Client: The target is a DUF4279 domain-containing protein from Bacteroidota.

Target sequence: MKAKIKSNVVDLRLLIVDFDDISHDEISEMTGQVPTYIRVKGQPRNPKRPDSPVWPNNLWSIDSGLGMHASFEDQMCTLLNIIEDNRAAFENLCSKYYSEFACAIKVYKGNGESTPWVHLDNRYNKIAWELKIEFDVDLYAF

Starting minibinder: DTLELRLDENGVQVFLDKDDGSVYIEFDVDEEMPDNTGYRLTFWRDEENNGKLAIVFEEIDISELEEQ

Folding the sequences together gives this model.
């Protein structure tokens, strides 16, 4: 009996981090986006363990909504469209707070799939440079 | 013309297209690569060098990922 084979993952997100003078809800109102994940500064990382370490900063993040099996290019294109549809809001936020695209790529050996790859094209470069959005990718082989 | 940063021993290659500044990252995983291998690439803008792009490469301890 052969073990179950997992599909490769591309998990691309836009993060806005370390804001103190604005709420998560205010970011959502400004951008028109519902965040897919947040962290609240000072809350325990594990809410069932009140003595667990606390989050050291606020975090607000969205993904593309396409799922983790969509290509990097489709996920990035969608995020860039979201940014440009609310350009003034993202310019305001990214100029004040640390912002980055964070990508996790997980490759499962032997699954017959092509290895995902990252393409930071000219459109990406222009938007990320103008808004000061950084980029971080984690690559995992299993 | 491209500028290539070779990380072949780690299975990671980074290409910079000199004409339009595009960046390609390839993670070349083969069957002989050890399981639970992890790497992080962080791209920073270096304002003191008038916008030069810095790329930081580091190995990731997979156990740190599992604890999160």
């Amino acid at each position: 009996m052969k073990a179950k084979i997992k599909s490769n993952v591309v998990d691309l997100r836009l993060l806005i981090v370390d804001f103190d003078d604005i709420s998560h809800d205010e970011i959502s109102e400004m951008t028109g986006q519902v965040p897919t994940y947040i962290r609240v500064k000072g809350q325990p990382r594990n809410p069932k363990r009140p003595d667990s370490p606390v989050w050291p900063n606020n975090l607000w993040s969205i993904d593309s909504g396409l799922g983790m099996h969509a290509s990097f290019e489709d996920q990035m294109c969608t995020l860039l469209n979201i940014i440009e549809d609310n350009r003034a809001a993202f310019e305001n936020l990214c100029s004040k707070y640390y912002s980055e695209f964070a990508c996790a790529i997980k490759v499962y050996k032997g699954n017959g799939e092509s290895t995902p790859w990252v393409h930071l094209d000219n459109r990406y470069n222009k938007i990320a440079w103008e808004l000061k959005i950084e980029f971080d990718v984690d690559l995992y082989a299993f | 013309d491209t500028l290539e940063l070779r990380l072949d021993e780690n299975g990671v290659q980074v290409f910079l297209d000199k004409d339009d500044g595009s960046v390609y990252i390839e993670f070349d995983v083969d069957e002989e690569m050890p399981d639970n291998t992890g790497y992080r690439l962080t791209f920073w803008r270096d304002e003191e060098n008038n916008g030069k792009l810095a790329i930081v490469f580091e190995e990731i301890d997979i156990s740190e990922l599992e604890e999160q």

All structures and effects on binding here are computed predictions, not measurements.

The first candidate is F43W. The binder's F43 touches the target's F135 and pairs with its backbone. What does tryptophan do?

Consultant: Predicted binding is weaker, so the starting design remains the baseline. W43 keeps both interactions and also reaches the target's L120, while contacts shift around the binder's F27. The larger ring may alter how the binder sits.

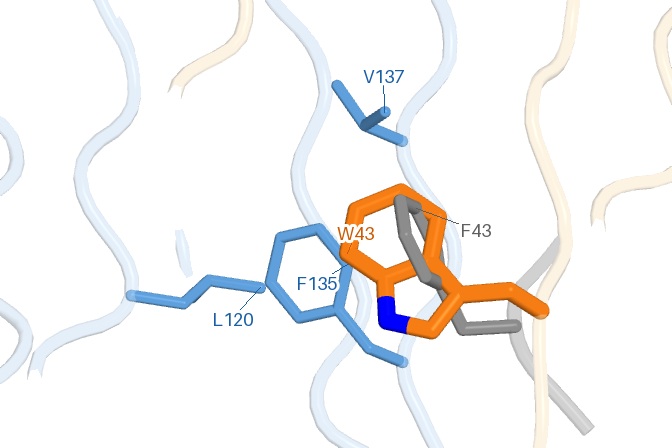
F43W near target L120, F135 and V137, with the old side chain gray, the new one orange and target residues blue. These views use one predicted model apiece and draw its polar contacts as dashes; the description keeps to bonds found in a majority of the models.

Client: What about Q68E? The binder's last residue has no steady contact with the target.

Consultant: Predicted binding is about the same, and the baseline stays. E68 finds no lasting partner either, which probably leaves the added charge little to act on.

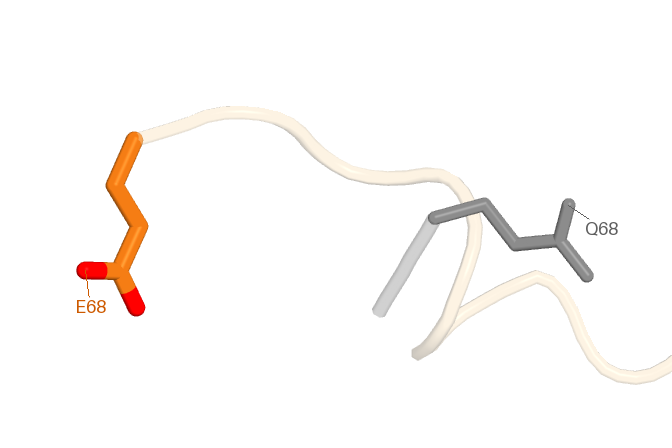
Q68E, with the old binder laid onto the new pose and no target residue close enough to draw.

Client: And E31Y? The binder's E31, in a loop, hydrogen-bonds to the backbone of the target's G110.

Consultant: That candidate is less likely to bind, by the model, so E31 stays. Tyrosine makes no steady contact, and the binder's M33 and D35 lose their hydrogen bond and salt bridge to the target's K109. Glutamate may help hold this acidic loop beside the lysine.

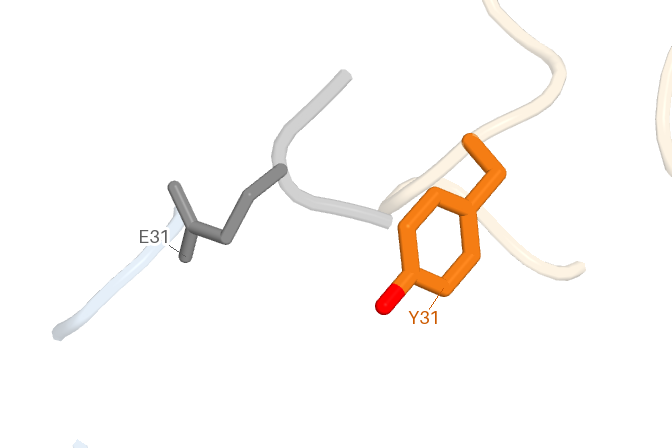
E31Y, with the old binder laid onto the new pose and no target residue within drawing range.

Client: In the binder's helix, L65 rests against the target's Y140. How does L65A fare?

Consultant: Predicted binding is stronger, and L65A enters the baseline. A65 still touches Y140, and its backbone now hydrogen-bonds to the target's K106 and Y140. A smaller side chain plausibly lets the backbone approach them. Elsewhere, the binder's F27 trades the target's V107 and Y140 for I105 and T115.

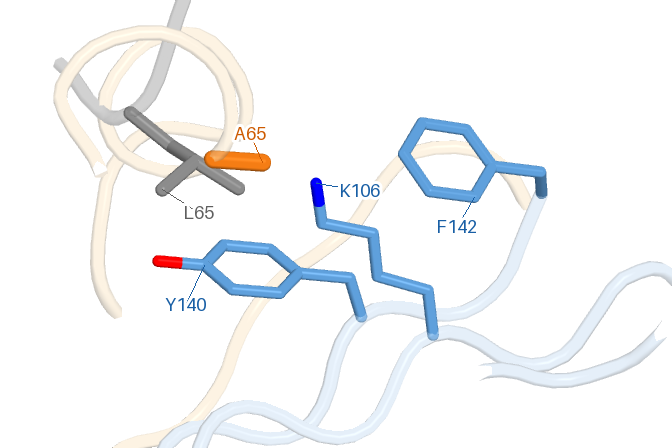
L65A near target K106, Y140 and F142, with the old binder laid onto the new pose.

Client: The binder's Y39 pairs backbone to backbone with the target's L139. What happens with Y39H?

Consultant: The design is far less likely to bind, by the model, and Y39 is kept. The binder cannot be placed reliably on the target, so there are no trustworthy new contacts to explain the drop.

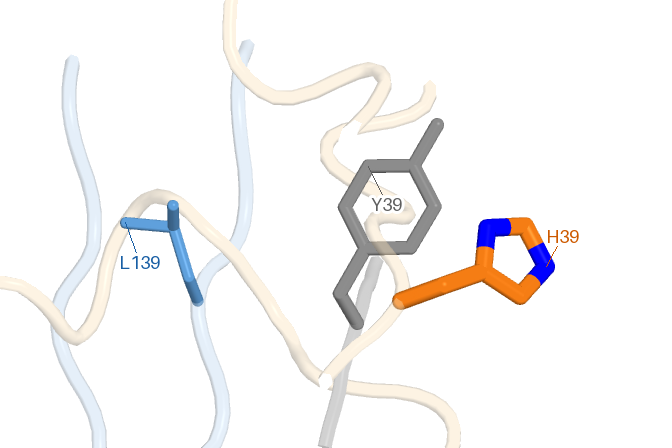
Y39H near target L139, with the variant laid onto the earlier design's pose.

Client: How about F27V? In the baseline, this binder loop residue lies against the target's I105, T115, V118 and L139.

Consultant: By the model, this one is more likely to bind, so the baseline now carries F27V/L65A. V27 gives up the ring's contacts and makes a backbone hydrogen bond to T115. The binder's V29 switches its own backbone bond from the target's K109 to T115 and settles against L139 and A141. Removing the ring seems to let the loop fit in a different way.

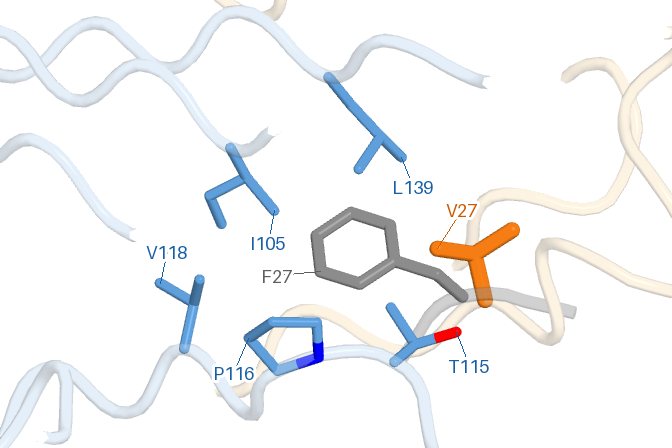
F27V beside target I105, T115, P116, V118 and L139.

Client: The binder's S22 hydrogen-bonds to the target's H119. What does S22E give?

Consultant: Much weaker predicted binding, so serine stays. E22 keeps the bond, presses against the target's H119, D121 and N122, and bonds to the N122 backbone, while the binder's V29 leaves the target's L139. Placing a carboxylate beside the acidic D121 may cost more than the added contacts return.

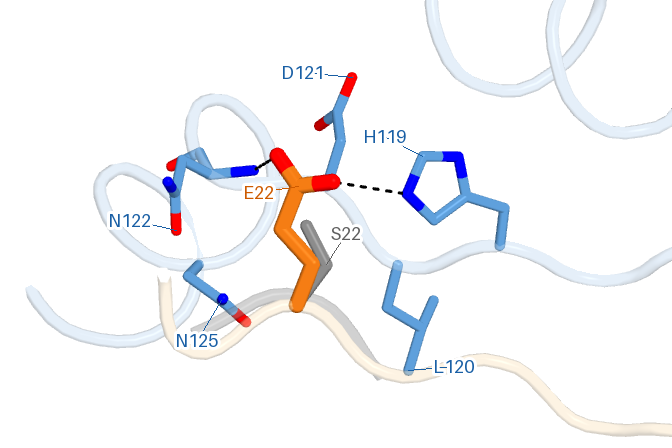
S22E beside target H119, L120, D121, N122 and N125.

Client: Back at the binder's F43, which meets the target's F135 through both ring and backbone, what about F43I?

Consultant: It is less likely to bind, by the model, and is dropped. I43 preserves both interactions, but the binder's V29 loses its bond to the target's T115 and its contact with L139, and binder D30 loses its bond to target G110. Since tryptophan also falls short, the site may need a particular shape as well as a hydrophobic group.

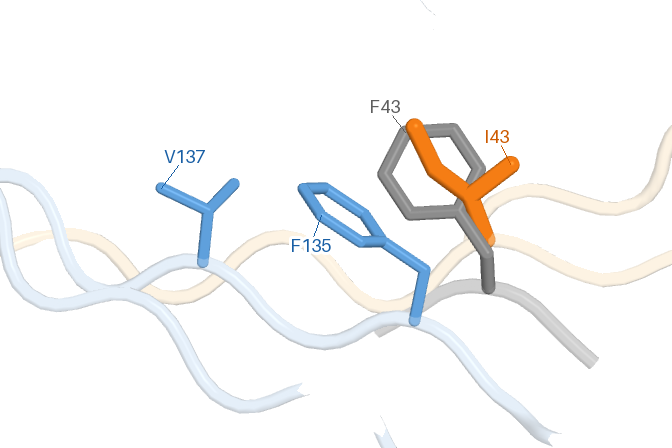
F43I beside target F135 and V137.

Client: Y39H comes up again, now with F27V present. The binder's Y39 still pairs with the backbone of the target's L139. What is the result?

Consultant: Predicted binding is again much weaker, and the baseline holds. This time there is a pose to inspect, in which H39 keeps the backbone pairing while the binder's V29 and D30 lose their bonds to the target's T115 and G110. Tyrosine may support the binder's own fold, though its target contacts don't establish that.

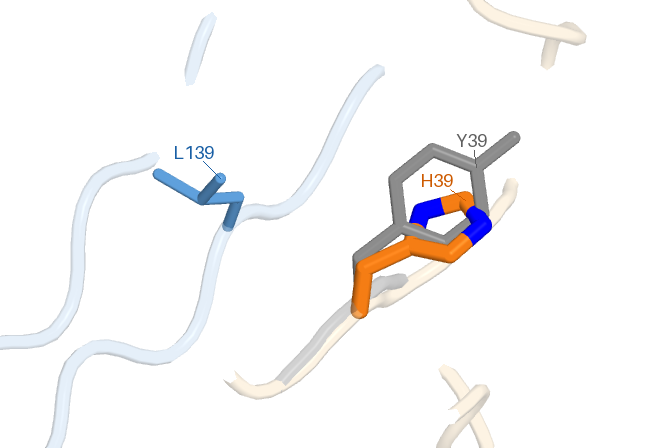
Y39H beside target L139.

Client: On the same binder strand, L41 touches the target's V137 and pairs with its backbone. What follows from L41V?

Consultant: The model makes it far less likely to bind, so leucine remains. V41 retains both interactions, yet the binder's V29 loses its bond to the target's T115 and its contacts with L139 and A141. The shorter side chain may underfill the interface, with effects that reach the loop.

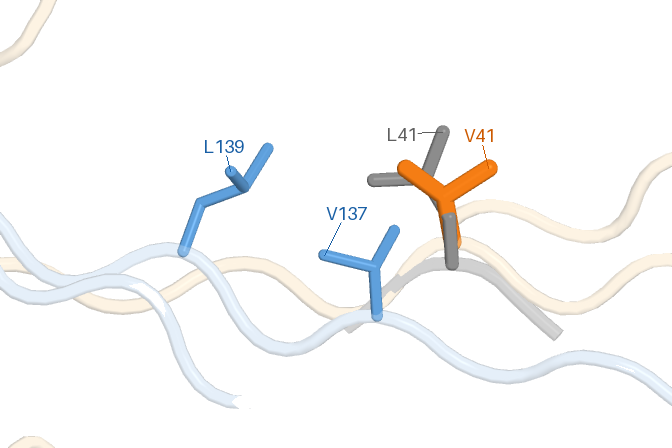
L41V beside target V137 and L139.

Client: And I62P? The binder's I62 sits in the helix, against the target's Y140 and F142.

Consultant: There is little change in predicted binding, and I62 stays. Proline touches both rings, although the binder's A65 loses its bond to Y140 and its W44 leaves the target's Y98 and E134. Proline often disrupts helices, but here its nonpolar ring appears to be an adequate substitute.

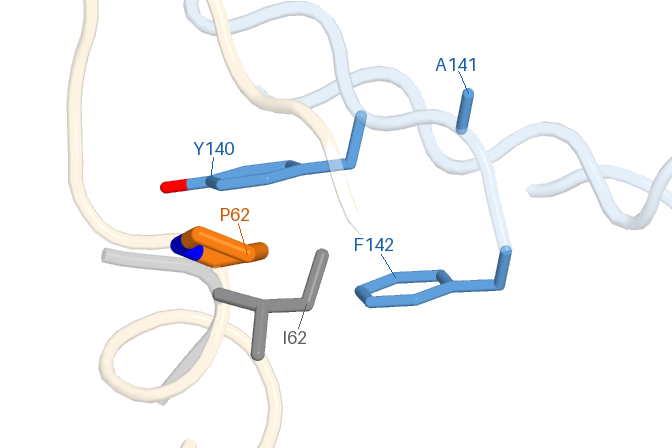
I62P beside target Y140, A141 and F142.

Client: The binder's E26 has no steady partner on the target. Does E26L change anything?

Consultant: It is about as likely to bind, by the model, so the baseline is unchanged. L26 only grazes the target's W117, probably burying too little surface to matter.

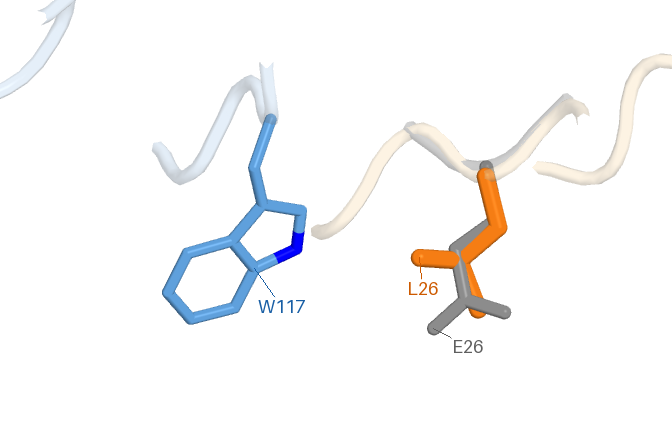
E26L beside target W117.

Client: What about F43Y, at the binder phenylalanine that contacts the target's F135 and pairs with its backbone?

Consultant: Predicted binding is far weaker, and F43 is retained. Y43 keeps those interactions and reaches the target's L120, but the binder's V29 loses the target's T115 and L139. A hydroxyl may be costly in these largely nonpolar surroundings. Together with tryptophan and isoleucine, this suggests that phenylalanine's size, shape and lack of polarity all suit the site.

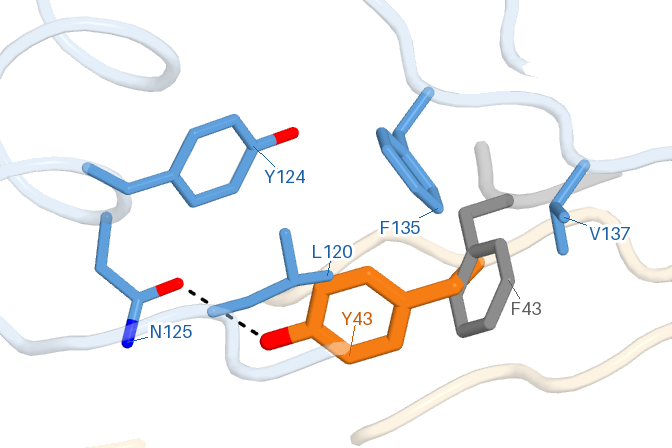
F43Y beside target L120, Y124, N125, F135 and V137.

Client: The binder's M33 lies against the target's L139 and A141, and its backbone bonds to K109. How does M33I do?

Consultant: That replacement leaves the design much less likely to bind, by the model, so it is not kept. I33 holds the K109 bond but loses both nonpolar contacts, and the binder's V29 loses part of its grip too. Methionine's long, flexible chain probably reaches a patch that branched isoleucine cannot.

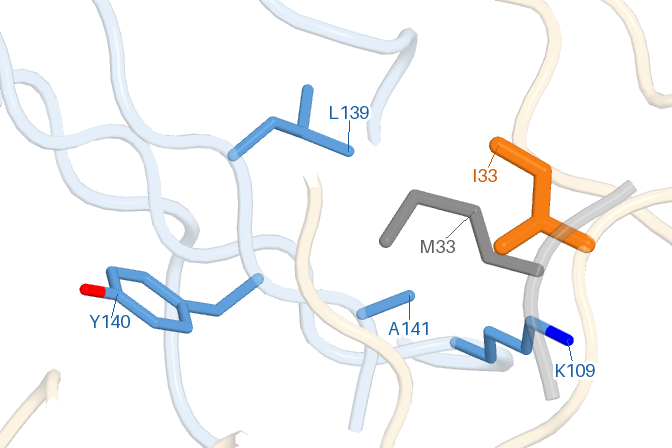
M33I beside target K109, L139, Y140 and A141.

Client: The binder's Y24 leans on the target's W117 and H119. What happens with Y24I?

Consultant: Predicted binding weakens sharply, so tyrosine stays. I24 still touches both residues, while the binder's V29 and D30 lose their bonds to the target's T115 and G110. A flat ring may fit these two aromatic side chains in a way isoleucine cannot, even though the partners are the same.

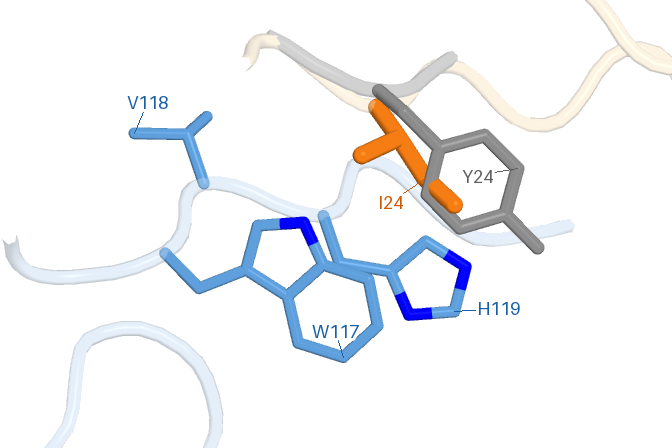
Y24I beside target W117, V118 and H119.

Client: And R45H? In the baseline, the binder's R45 rests against the target's W129.

Consultant: Predicted binding is essentially level, and R45 remains. H45 touches the target's A128, W129 and E134, and hydrogen-bonds to E134 through both backbone and side chain, while the binder's Q68 leaves the target's Y37. The contacts don't explain why these additions bring no gain.

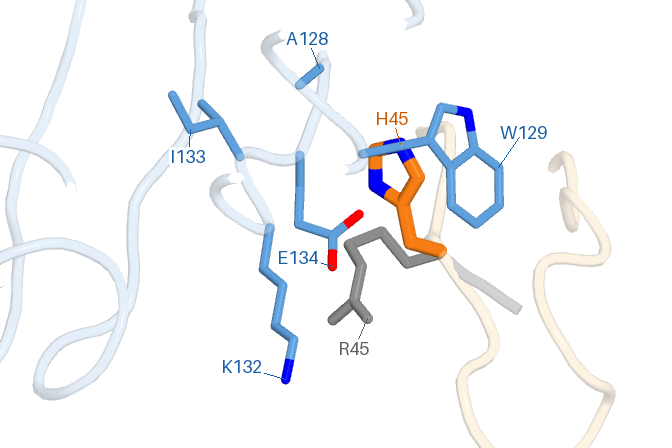
R45H beside target A128, W129, K132, I133 and E134.

Client: The binder's D30 hydrogen-bonds to the backbone of the target's G110. What does D30E do?

Consultant: It is less likely to bind, by the model, so D30 stays. E30 keeps that bond and adds contact with the target's K109, but the binder's V27 and V29 both lose their backbone bonds to the target's T115. The extra methylene may push the loop out of position.

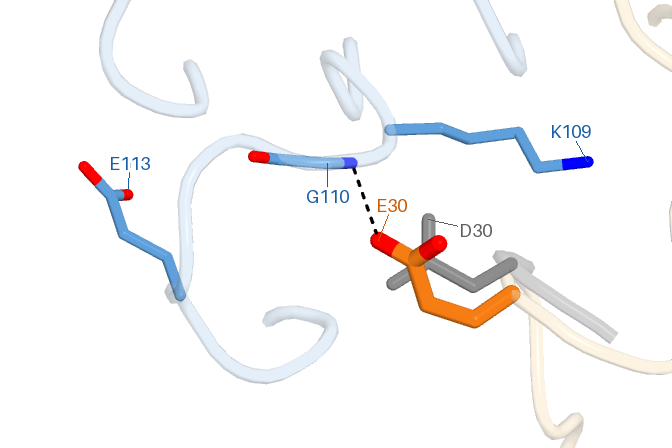
D30E beside target K109, G110 and E113.

Client: Which design comes out best overall?

Consultant: The one carrying F27V/L65A. By the model it is far more likely to bind than the starting design, and its interface is predicted with confidence.

Final sequence: DTLELRLDENGVQVFLDKDDGSVYIEVDVDEEMPDNTGYRLTFWRDEENNGKLAIVFEEIDISEAEEQ

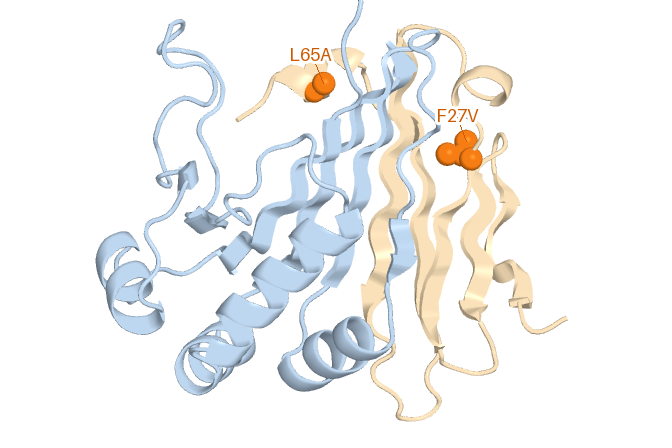
The final complex, with the target pale blue, the binder pale orange and the side chains changed by F27V/L65A as orange spheres.

Client: What does this target want from a binder?

Consultant: The predictions favor backbone pairing along two target strands. The binder's V23 and I25 pair with the target's L120 and V118, while its N36, T37, Y39, L41 and F43 run along the target from A141 to F135. On those binder strands, the favored side chains are tyrosine at 24 and 39, leucine at 41, phenylalanine at 43 and a small, neutral serine at 22. The binder's R40 forms salt bridges with the target's D136 and D138, though no candidate tests it.

In the binder's loop, the predictions favor a compact valine at 27, a short aspartate at 30, glutamate at 31 and a flexible methionine at 33, with V29 lying against the target's T115, L139 and A141. In the helix, they favor a small alanine at 65, beside the target's Y140. Binder positions 26, 45, 62 and 68 each tolerate the one replacement tried.

They disfavor an acid at binder position 22, tyrosine at 31, histidine at 39, a larger or more polar ring at 43, and beta-branched side chains at 24, 33, 41 and 43. Extra contacts at the replaced residue are a poor guide, since many candidates with weaker predicted binding keep or add contacts there while the binder's loop loses its hold near the target's T115 and L139.